Side-chain changes in a minibinder against a DUF4286 domain-containing protein

The surface covered by the binder lay along the edge and one face of a β-sheet in the target, a DUF4286 domain-containing protein from Bacteroidota. It included an exposed strand bearing phenylalanines and alanines, the end of a nearby helix, and a loop rich in glutamate.

The target had this sequence: MFLYNVTVSLDPQAEQEWLKWMKEIHIQDVLATNCFIECKLSRVHGEEEQGVTYSVMYLLPSEEKYKEYQSKYAAALQSEHTTRFHGRFAAFRTTLTVLDHFVHAG

The starting design was a minibinder of 75 residues: SKELEDELLSTILSLMEKYDNFELEAVIRVGGENRKYDIFVTGSEIAARSFVRQIFKETPNATAMVIKLIAAKPR

Structure prediction before any mutation:
Amino acid sequence: MFLYNVTVSLDPQAEQEWLKWMKEIHIQDVLATNCFIECKLSRVHGEEEQGVTYSVMYLLPSEEKYKEYQSKYAAALQSEHTTRFHGRFAAFRTTLTVLDHFVHAG
Amino acid sequence: SKELEDELLSTILSLMEKYDNFELEAVIRVGGENRKYDIFVTGSEIAARSFVRQIFKETPNATAMVIKLIAAKPR
Repeated sequence: MFLYNVTVSLDPQAEQEWLKWMKEIHIQDVLATNCFIECKLSRVHGEEEQGVTYSVMYLLPSEEKYKEYQSKYAAALQSEHTTRFHGRFAAFRTTLTVLDHFVHAG
Repeated sequence: SKELEDELLSTILSLMEKYDNFELEAVIRVGGENRKYDIFVTGSEIAARSFVRQIFKETPNATAMVIKLIAAKPR
């Protein structure tokens, strides 16, 4: 399995608007491409920065599905995000290969 | 390191003066490995500071960094 993580740092004044739009619209649109299994949206904890940072972590079946997303869908979806939050965010993107998954029984 | 964190932040803030949005590739050397970050910025200084801080929390003991401007949209 493959992970695609987007770490987004926002102006604090954009946070509530961004969360609402991410939960109600954007993440649903990304999942509707059928390239992804799930998404976990998480707040990244920090002590010293005034901005707010989130992790948007998408699980995919394979690197091939990630390449399909990038070639067919990513530009349009990223443009929607950039247009809506222009001037109010910075982001970095990373990909990971899932080596193993361990669960605690109980 | 603090020097590399300051260099990345200074680079981003300088580019924000020229460009409406831009994309960087940062390759950061940590523990004998190179870590590649695809960075997109269309934010305020507040967002940029938090963002850079987060990268360097993830790359403790970074020893080198190479930054490449990939794309930029003029203001």

All structures and statements about binding below came from computed predictions, with nothing measured. In the starting model, the binder's second strand paired with the target's exposed strand, and the following loop continued the backbone hydrogen bonding. The binder's second helix lay across the sheet and reached the acidic loop. Each trial made one change to the best design so far, called the reference, and was judged against it.

Trial 1 made the change Q54R in the binder's second helix, where Gln54 rested against target Phe92. Predicted affinity stayed about the same, and the starting design remained the reference. The arginine kept the Phe92 contact, reached target Val44 and hydrogen-bonded to the backbone of target His45, while binder Arg53 gained a salt bridge to target Glu48. Polar contacts must compete with water and restrain flexible side chains, which may explain why these additions brought no clear benefit.

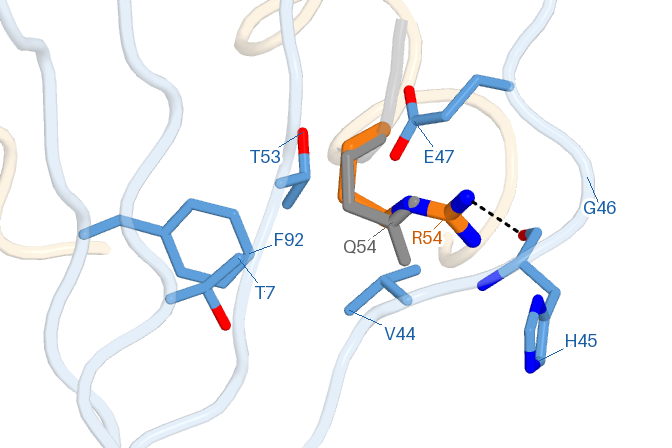
The Q54R change, with the old side chain in gray, the new one in orange, and target residues including Val44, His45 and Phe92 in blue. Dashes in these pictures mark polar contacts in a single prediction; the text counts only contacts that most of the models share.

Trial 2 introduced S44D in the binder loop, where Ser44 formed a hydrogen bond with target Asp11. The change was predicted to destabilize the complex and was discarded. The new aspartate placed a negative charge close to that of Asp11, and binder Ser50 lost its hydrogen bond to the backbone of target Gly51. Exchanging a hydrogen bond for repulsion between carboxylates was the likely cause.

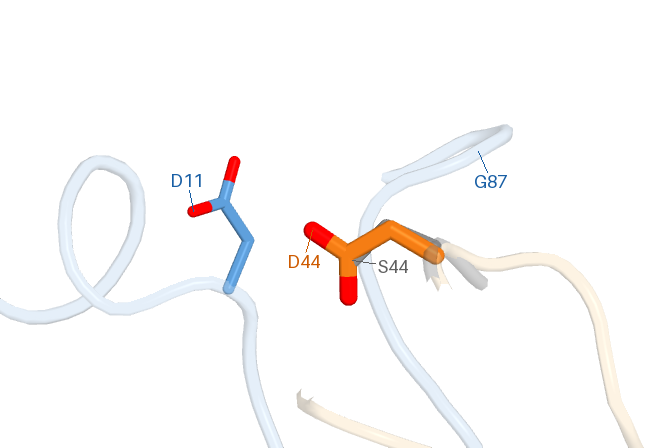
The S44D change beside target Asp11 and Gly87.

Trial 3 tested F51Y in the second helix. Binder Phe51 lay against target Ala90, Ala91 and Phe92, and its backbone hydrogen-bonded to target Ser9. Predicted affinity fell sharply, so the phenylalanine stayed. The variant could not be placed reliably on the target, leaving no contacts to interpret. Because tyrosine differs from phenylalanine only by a hydroxyl, one plausible reading was that the site lacked either room or a polar partner for that group.

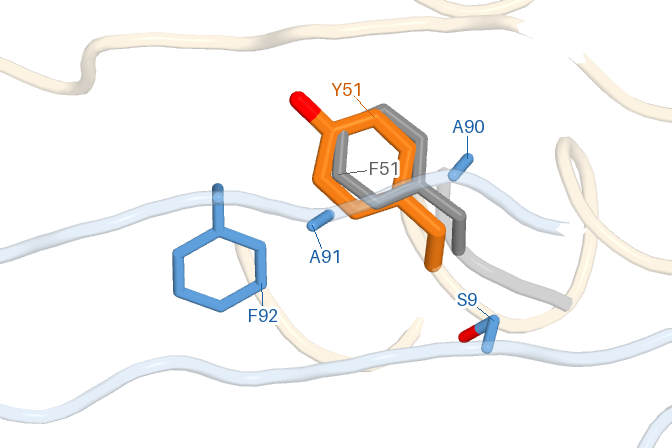
The F51Y change with target Ser9, Ala90, Ala91 and Phe92.

Trial 4 made the change Y37F in the binder's second strand, where Tyr37 touched target Phe92 and Thr94. Predicted affinity rose, and this design became the reference. The phenylalanine touched the same residues, so the contacts did not explain the gain. Removing the hydroxyl might have made the ring easier to bury in this particular design.

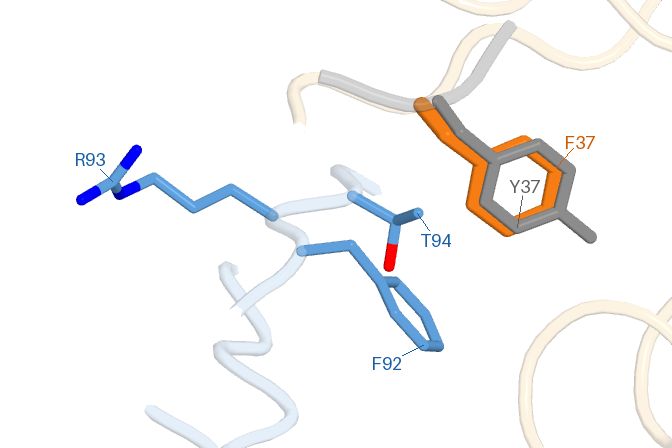
The Y37F change with target Phe92, Arg93 and Thr94.

Trial 5 applied F51L to the design carrying Phe37, replacing the ring that rested on target Ala90, Ala91 and Phe92. The change was predicted to stabilize the complex greatly, and the new reference carried both Phe37 and Leu51. The leucine preserved those contacts and the backbone hydrogen bond to target Ser9, and it also packed against target Thr7 and Ser9.

The hydrogen bonds of the binder loop shifted as well. Thr42 gave up its backbone pairing with target Gly87 and Arg88 and gained a bond to the backbone of target Phe89, while the backbone of binder Ser44 paired with Gly87. A side chain smaller than an aromatic ring may have let the helix and loop settle more comfortably against the sheet.

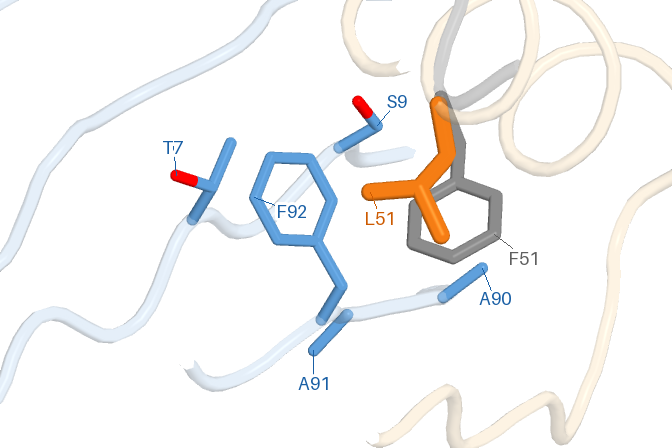
The F51L change among target Thr7, Ser9, Ala90, Ala91 and Phe92.

Trial 6 tested L51S, replacing the leucine that spanned target Thr7, Ser9 and Ala90 through Phe92. Predicted affinity was essentially unchanged, and Leu51 was retained. Serine kept only the backbone bond to Ser9 and the contact with Ala90. Binder Lys57 also lost the hydrogen bonds that it made in the reference to the backbone of target His45 and Gly46. Since so much packing could be given up, leucine's advantage over phenylalanine probably owed more to removal of the bulky ring than to added contacts.

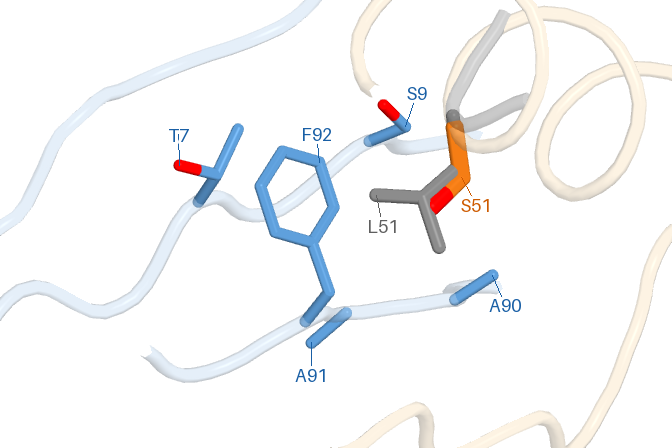
The L51S change among target Thr7, Ser9, Ala90, Ala91 and Phe92.

Trial 7 made the neighboring change S50A. Binder Ser50 sat against target Gly51 and hydrogen-bonded to its backbone. The computed stability of the complex held steady, and the reference stood. Alanine still touched Gly51 but had no hydroxyl for the hydrogen bond, and binder Lys57 lost its bond to target Gly46. The close fit of a small residue seemed to be sufficient here.

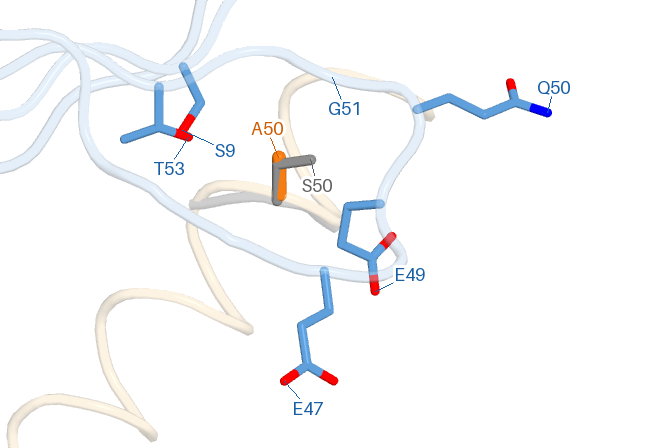
The S50A change near target residues including Glu49, Gln50 and Gly51.

Trial 8 introduced F37Y, returning a hydroxyl to the binder ring that lay on target Phe92 and Thr94. Predicted affinity remained about level, so Phe37 was kept. Tyrosine made the same contacts. This reversal did not mirror trial 4, which had been run with phenylalanine at binder position 51. The preference at position 37 may therefore have depended on the rest of the interface, or partly reflected variation between predictions.

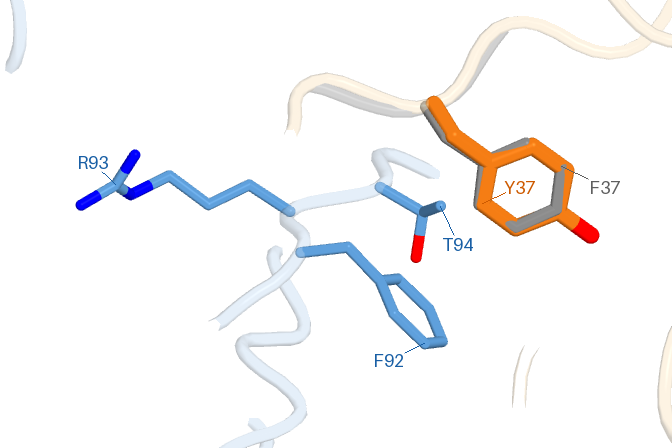
The F37Y change with target Phe92, Arg93 and Thr94.

Trial 9 tested D20T in the binder's first strand, where Asp20 touched target His86 and formed a hydrogen bond with it. The change was predicted to be neutral and was not adopted. Threonine only grazed the histidine, which suggested that the aspartate's hydrogen bond contributed little net stability.

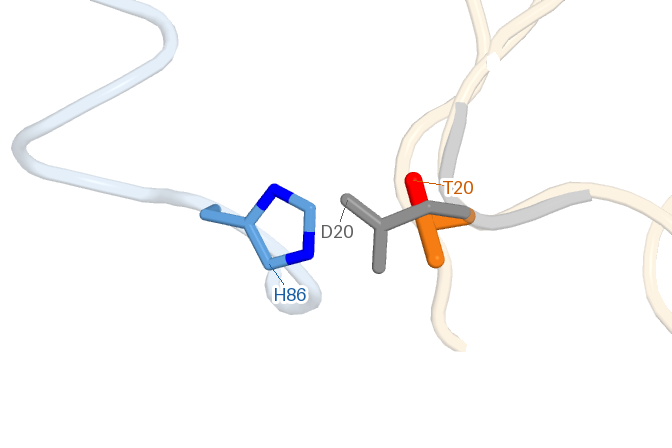
The D20T change beside target His86.

Trial 10 made the change R49H in the second helix, where binder Arg49 lay against target Glu49. Predicted affinity scarcely moved, and the arginine stayed. Histidine made only glancing contact with the glutamate. Elsewhere, binder Gly43 gained a backbone hydrogen bond with target Ala90, and binder Lys57 lost its bonds to target His45 and Gly46. Despite their opposite charges, the arginine and glutamate did not appear to form an essential pair.

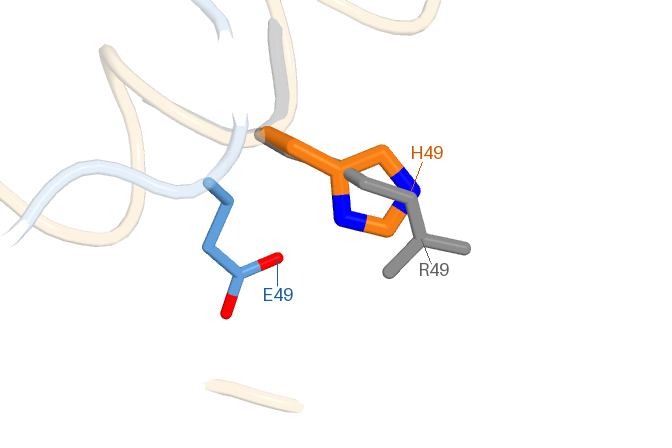
The R49H change beside target Glu49.

Trial 11 introduced L51Y at the binder position where leucine contacted target Thr7, Ser9, Ala90, Ala91 and Phe92. The change was predicted to destabilize the complex severely and was rejected. Tyrosine kept the backbone bond to Ser9 but packed only against Ala90 and Phe92. Binder Ala47 now touched target Ser9, and binder Arg53 lost contact with target Glu49.

The loop bonds that had appeared with leucine were also lost, and binder Thr42 returned to its earlier backbone pairing with target Gly87 and Arg88. Together with the phenylalanine and serine variants, this suggested that an aromatic ring at position 51 was too bulky for the favored seating of the binder, with tyrosine's hydroxyl adding a further penalty.

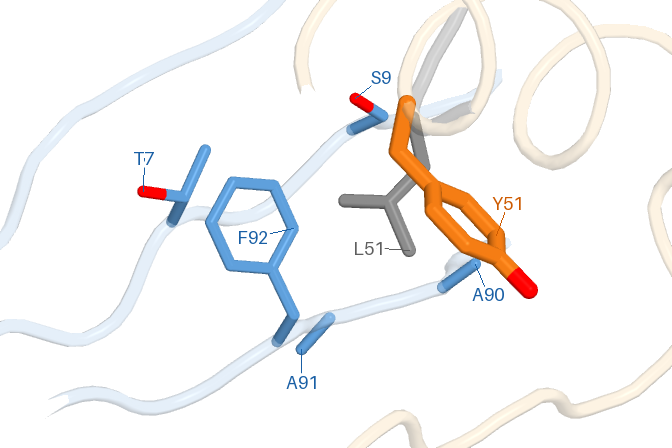
The L51Y change among target Thr7, Ser9, Ala90, Ala91 and Phe92.

Trial 12 tested D20L, putting a nonpolar side chain in place of the aspartate that hydrogen-bonded to target His86. Predicted affinity was much as before, and the reference was kept. His86 now bonded to the backbone of binder Leu20 and to binder Asn21. Contacts around the binder loop were also traded: Thr42 replaced Ser44 in backbone pairing with target Gly87, Ser44 touched target Arg88, Gly43 lost its bond to target Phe89, and Val41 left target Ala90. These gains and losses may have roughly canceled.

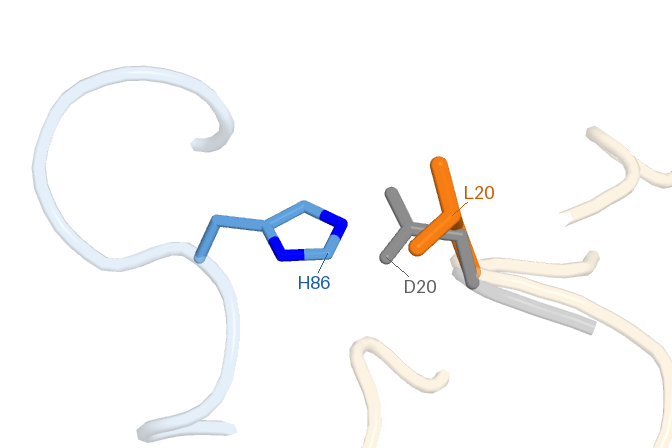
The D20L change beside target His86.

Trial 13 made the change F37K, replacing the binder ring on target Phe92 and Thr94 with a flexible, charged side chain. The complex was predicted to be about equally stable, and Phe37 remained. Lysine touched both target residues, probably through the hydrocarbon part of its side chain. Binder Arg53 gained contact with target Glu48, while binder Lys57 lost its bond to target His45. Position 37 apparently did not require an aromatic ring.

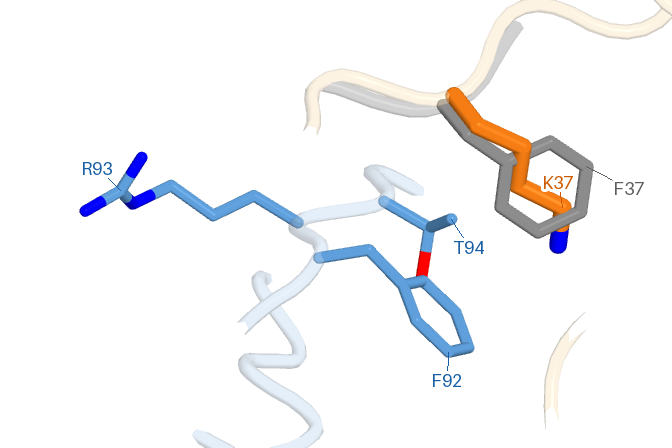
The F37K change with target Phe92, Arg93 and Thr94.

Trial 14 introduced K57R in the second helix, where Lys57 hydrogen-bonded to the backbone of target His45 and Gly46. Predicted affinity showed no clear change, and the lysine was retained. Arginine lacked those bonds and merely brushed target Gly46 and Glu47. The same bonds had disappeared in earlier neutral trials, so they were probably a dispensable feature of the interface rim.

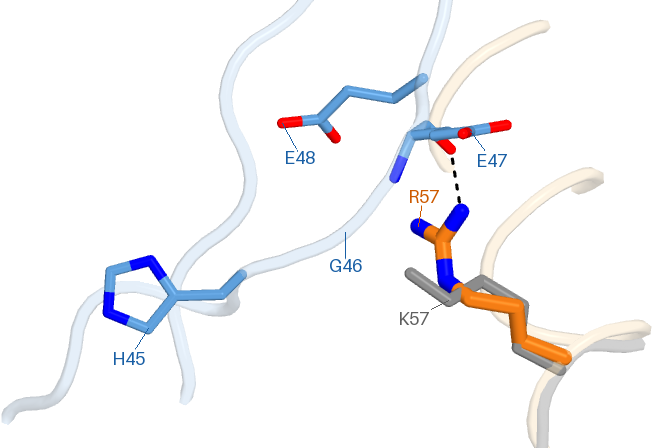
The K57R change near target His45, Gly46, Glu47 and Glu48.

Trial 15 tested D20E, lengthening the acidic binder side chain that bonded to target His86. The change left predicted affinity about where it was and was not carried forward. Glutamate rested against the histidine without the hydrogen bond. As threonine and leucine had also been tolerated, neither the charge nor the exact shape at position 20 seemed important.

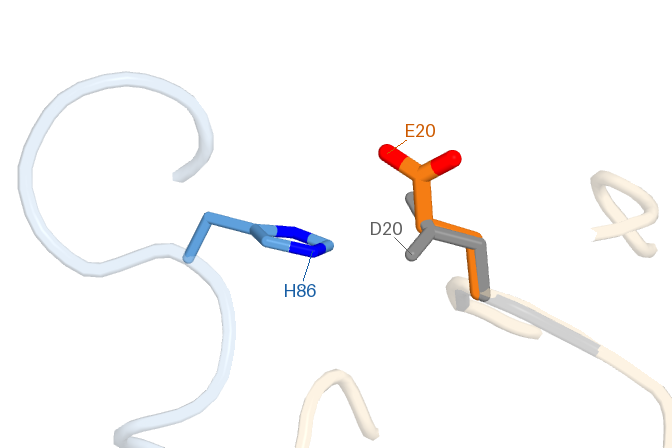
The D20E change beside target His86.

Trial 16 made the change F37W, enlarging the binder ring that contacted target Phe92 and Thr94. Modeled stability was similar to that of the reference, which stayed in place. Tryptophan kept both contacts. Binder Arg53 reached target Glu48, whereas binder Lys57 lost its bond to target His45 and binder Glu58 no longer touched Phe92. The site appeared to have room for a larger ring but to offer no reward for it.

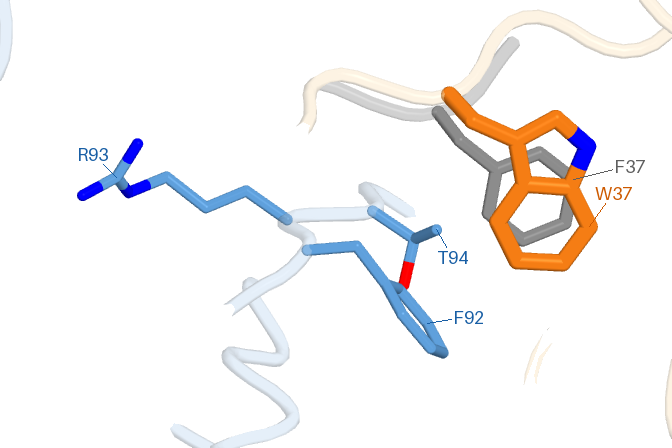
The F37W change with target Phe92, Arg93 and Thr94.

Trial 17 introduced R49K, shortening the basic binder side chain that lay against target Glu49. Predicted affinity neither rose nor fell appreciably, and Arg49 was kept. Lysine made no consistent contact with the target, and binder Lys57 again lost its bonds to target His45 and Gly46. Like the histidine variant, this implied that position 49 contributed little to the interface.

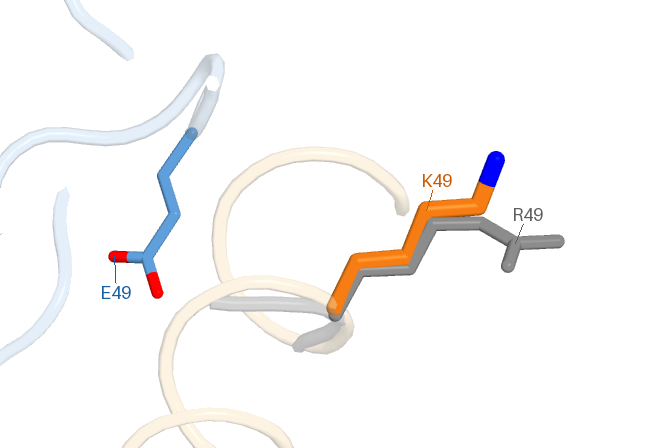
The R49K change beside target Glu49.

The best design overall was the reference established in trial 5, carrying Y37F and F51L. Its predicted affinity was far above that of the starting design, and its interface was modeled with confidence.

Its sequence was: SKELEDELLSTILSLMEKYDNFELEAVIRVGGENRKFDIFVTGSEIAARSLVRQIFKETPNATAMVIKLIAAKPR

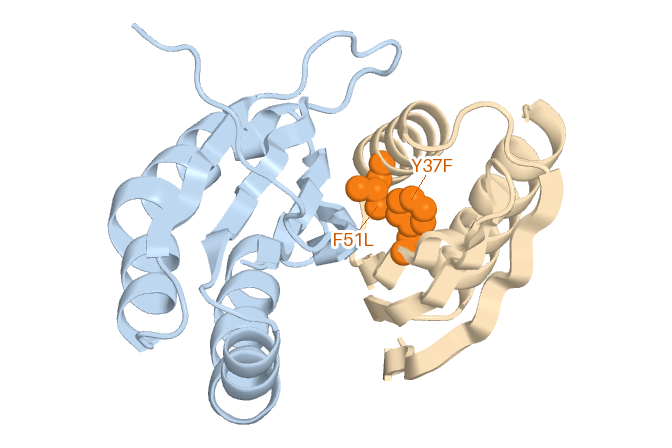
The whole final complex, with the target in pale blue, the binder in pale orange, and the side chains changed by Y37F and F51L as orange spheres.

Taken together, the predictions favored a binder that paired with the target's exposed strand and laid a compact helical face against the sheet. Binder Asp38, Phe40, Thr42, Gly43 and Ser44 supplied backbone hydrogen bonds along target Gly87 to Arg93. Asp38 also formed a salt bridge with Arg93, Phe40 covered target Thr82 and Phe89, and binder Ala47 and Ile55 added nonpolar packing. Of these binder positions only 44 was varied, so the importance of the others was inferred from the model alone.

The strongest predicted preference was at binder position 51, which favored a small or medium side chain such as serine or leucine. Position 37 accepted each of the sizable side chains tried against target Phe92 and Thr94, with phenylalanine ahead of tyrosine only in the earlier background. Binder positions 20, 49, 50, 54 and 57 tolerated the changes tested, and adding or removing polar contacts there made little difference. The features to avoid, according to the predictions, were a negative charge at position 44 beside target Asp11 and an aromatic ring, especially tyrosine, at position 51.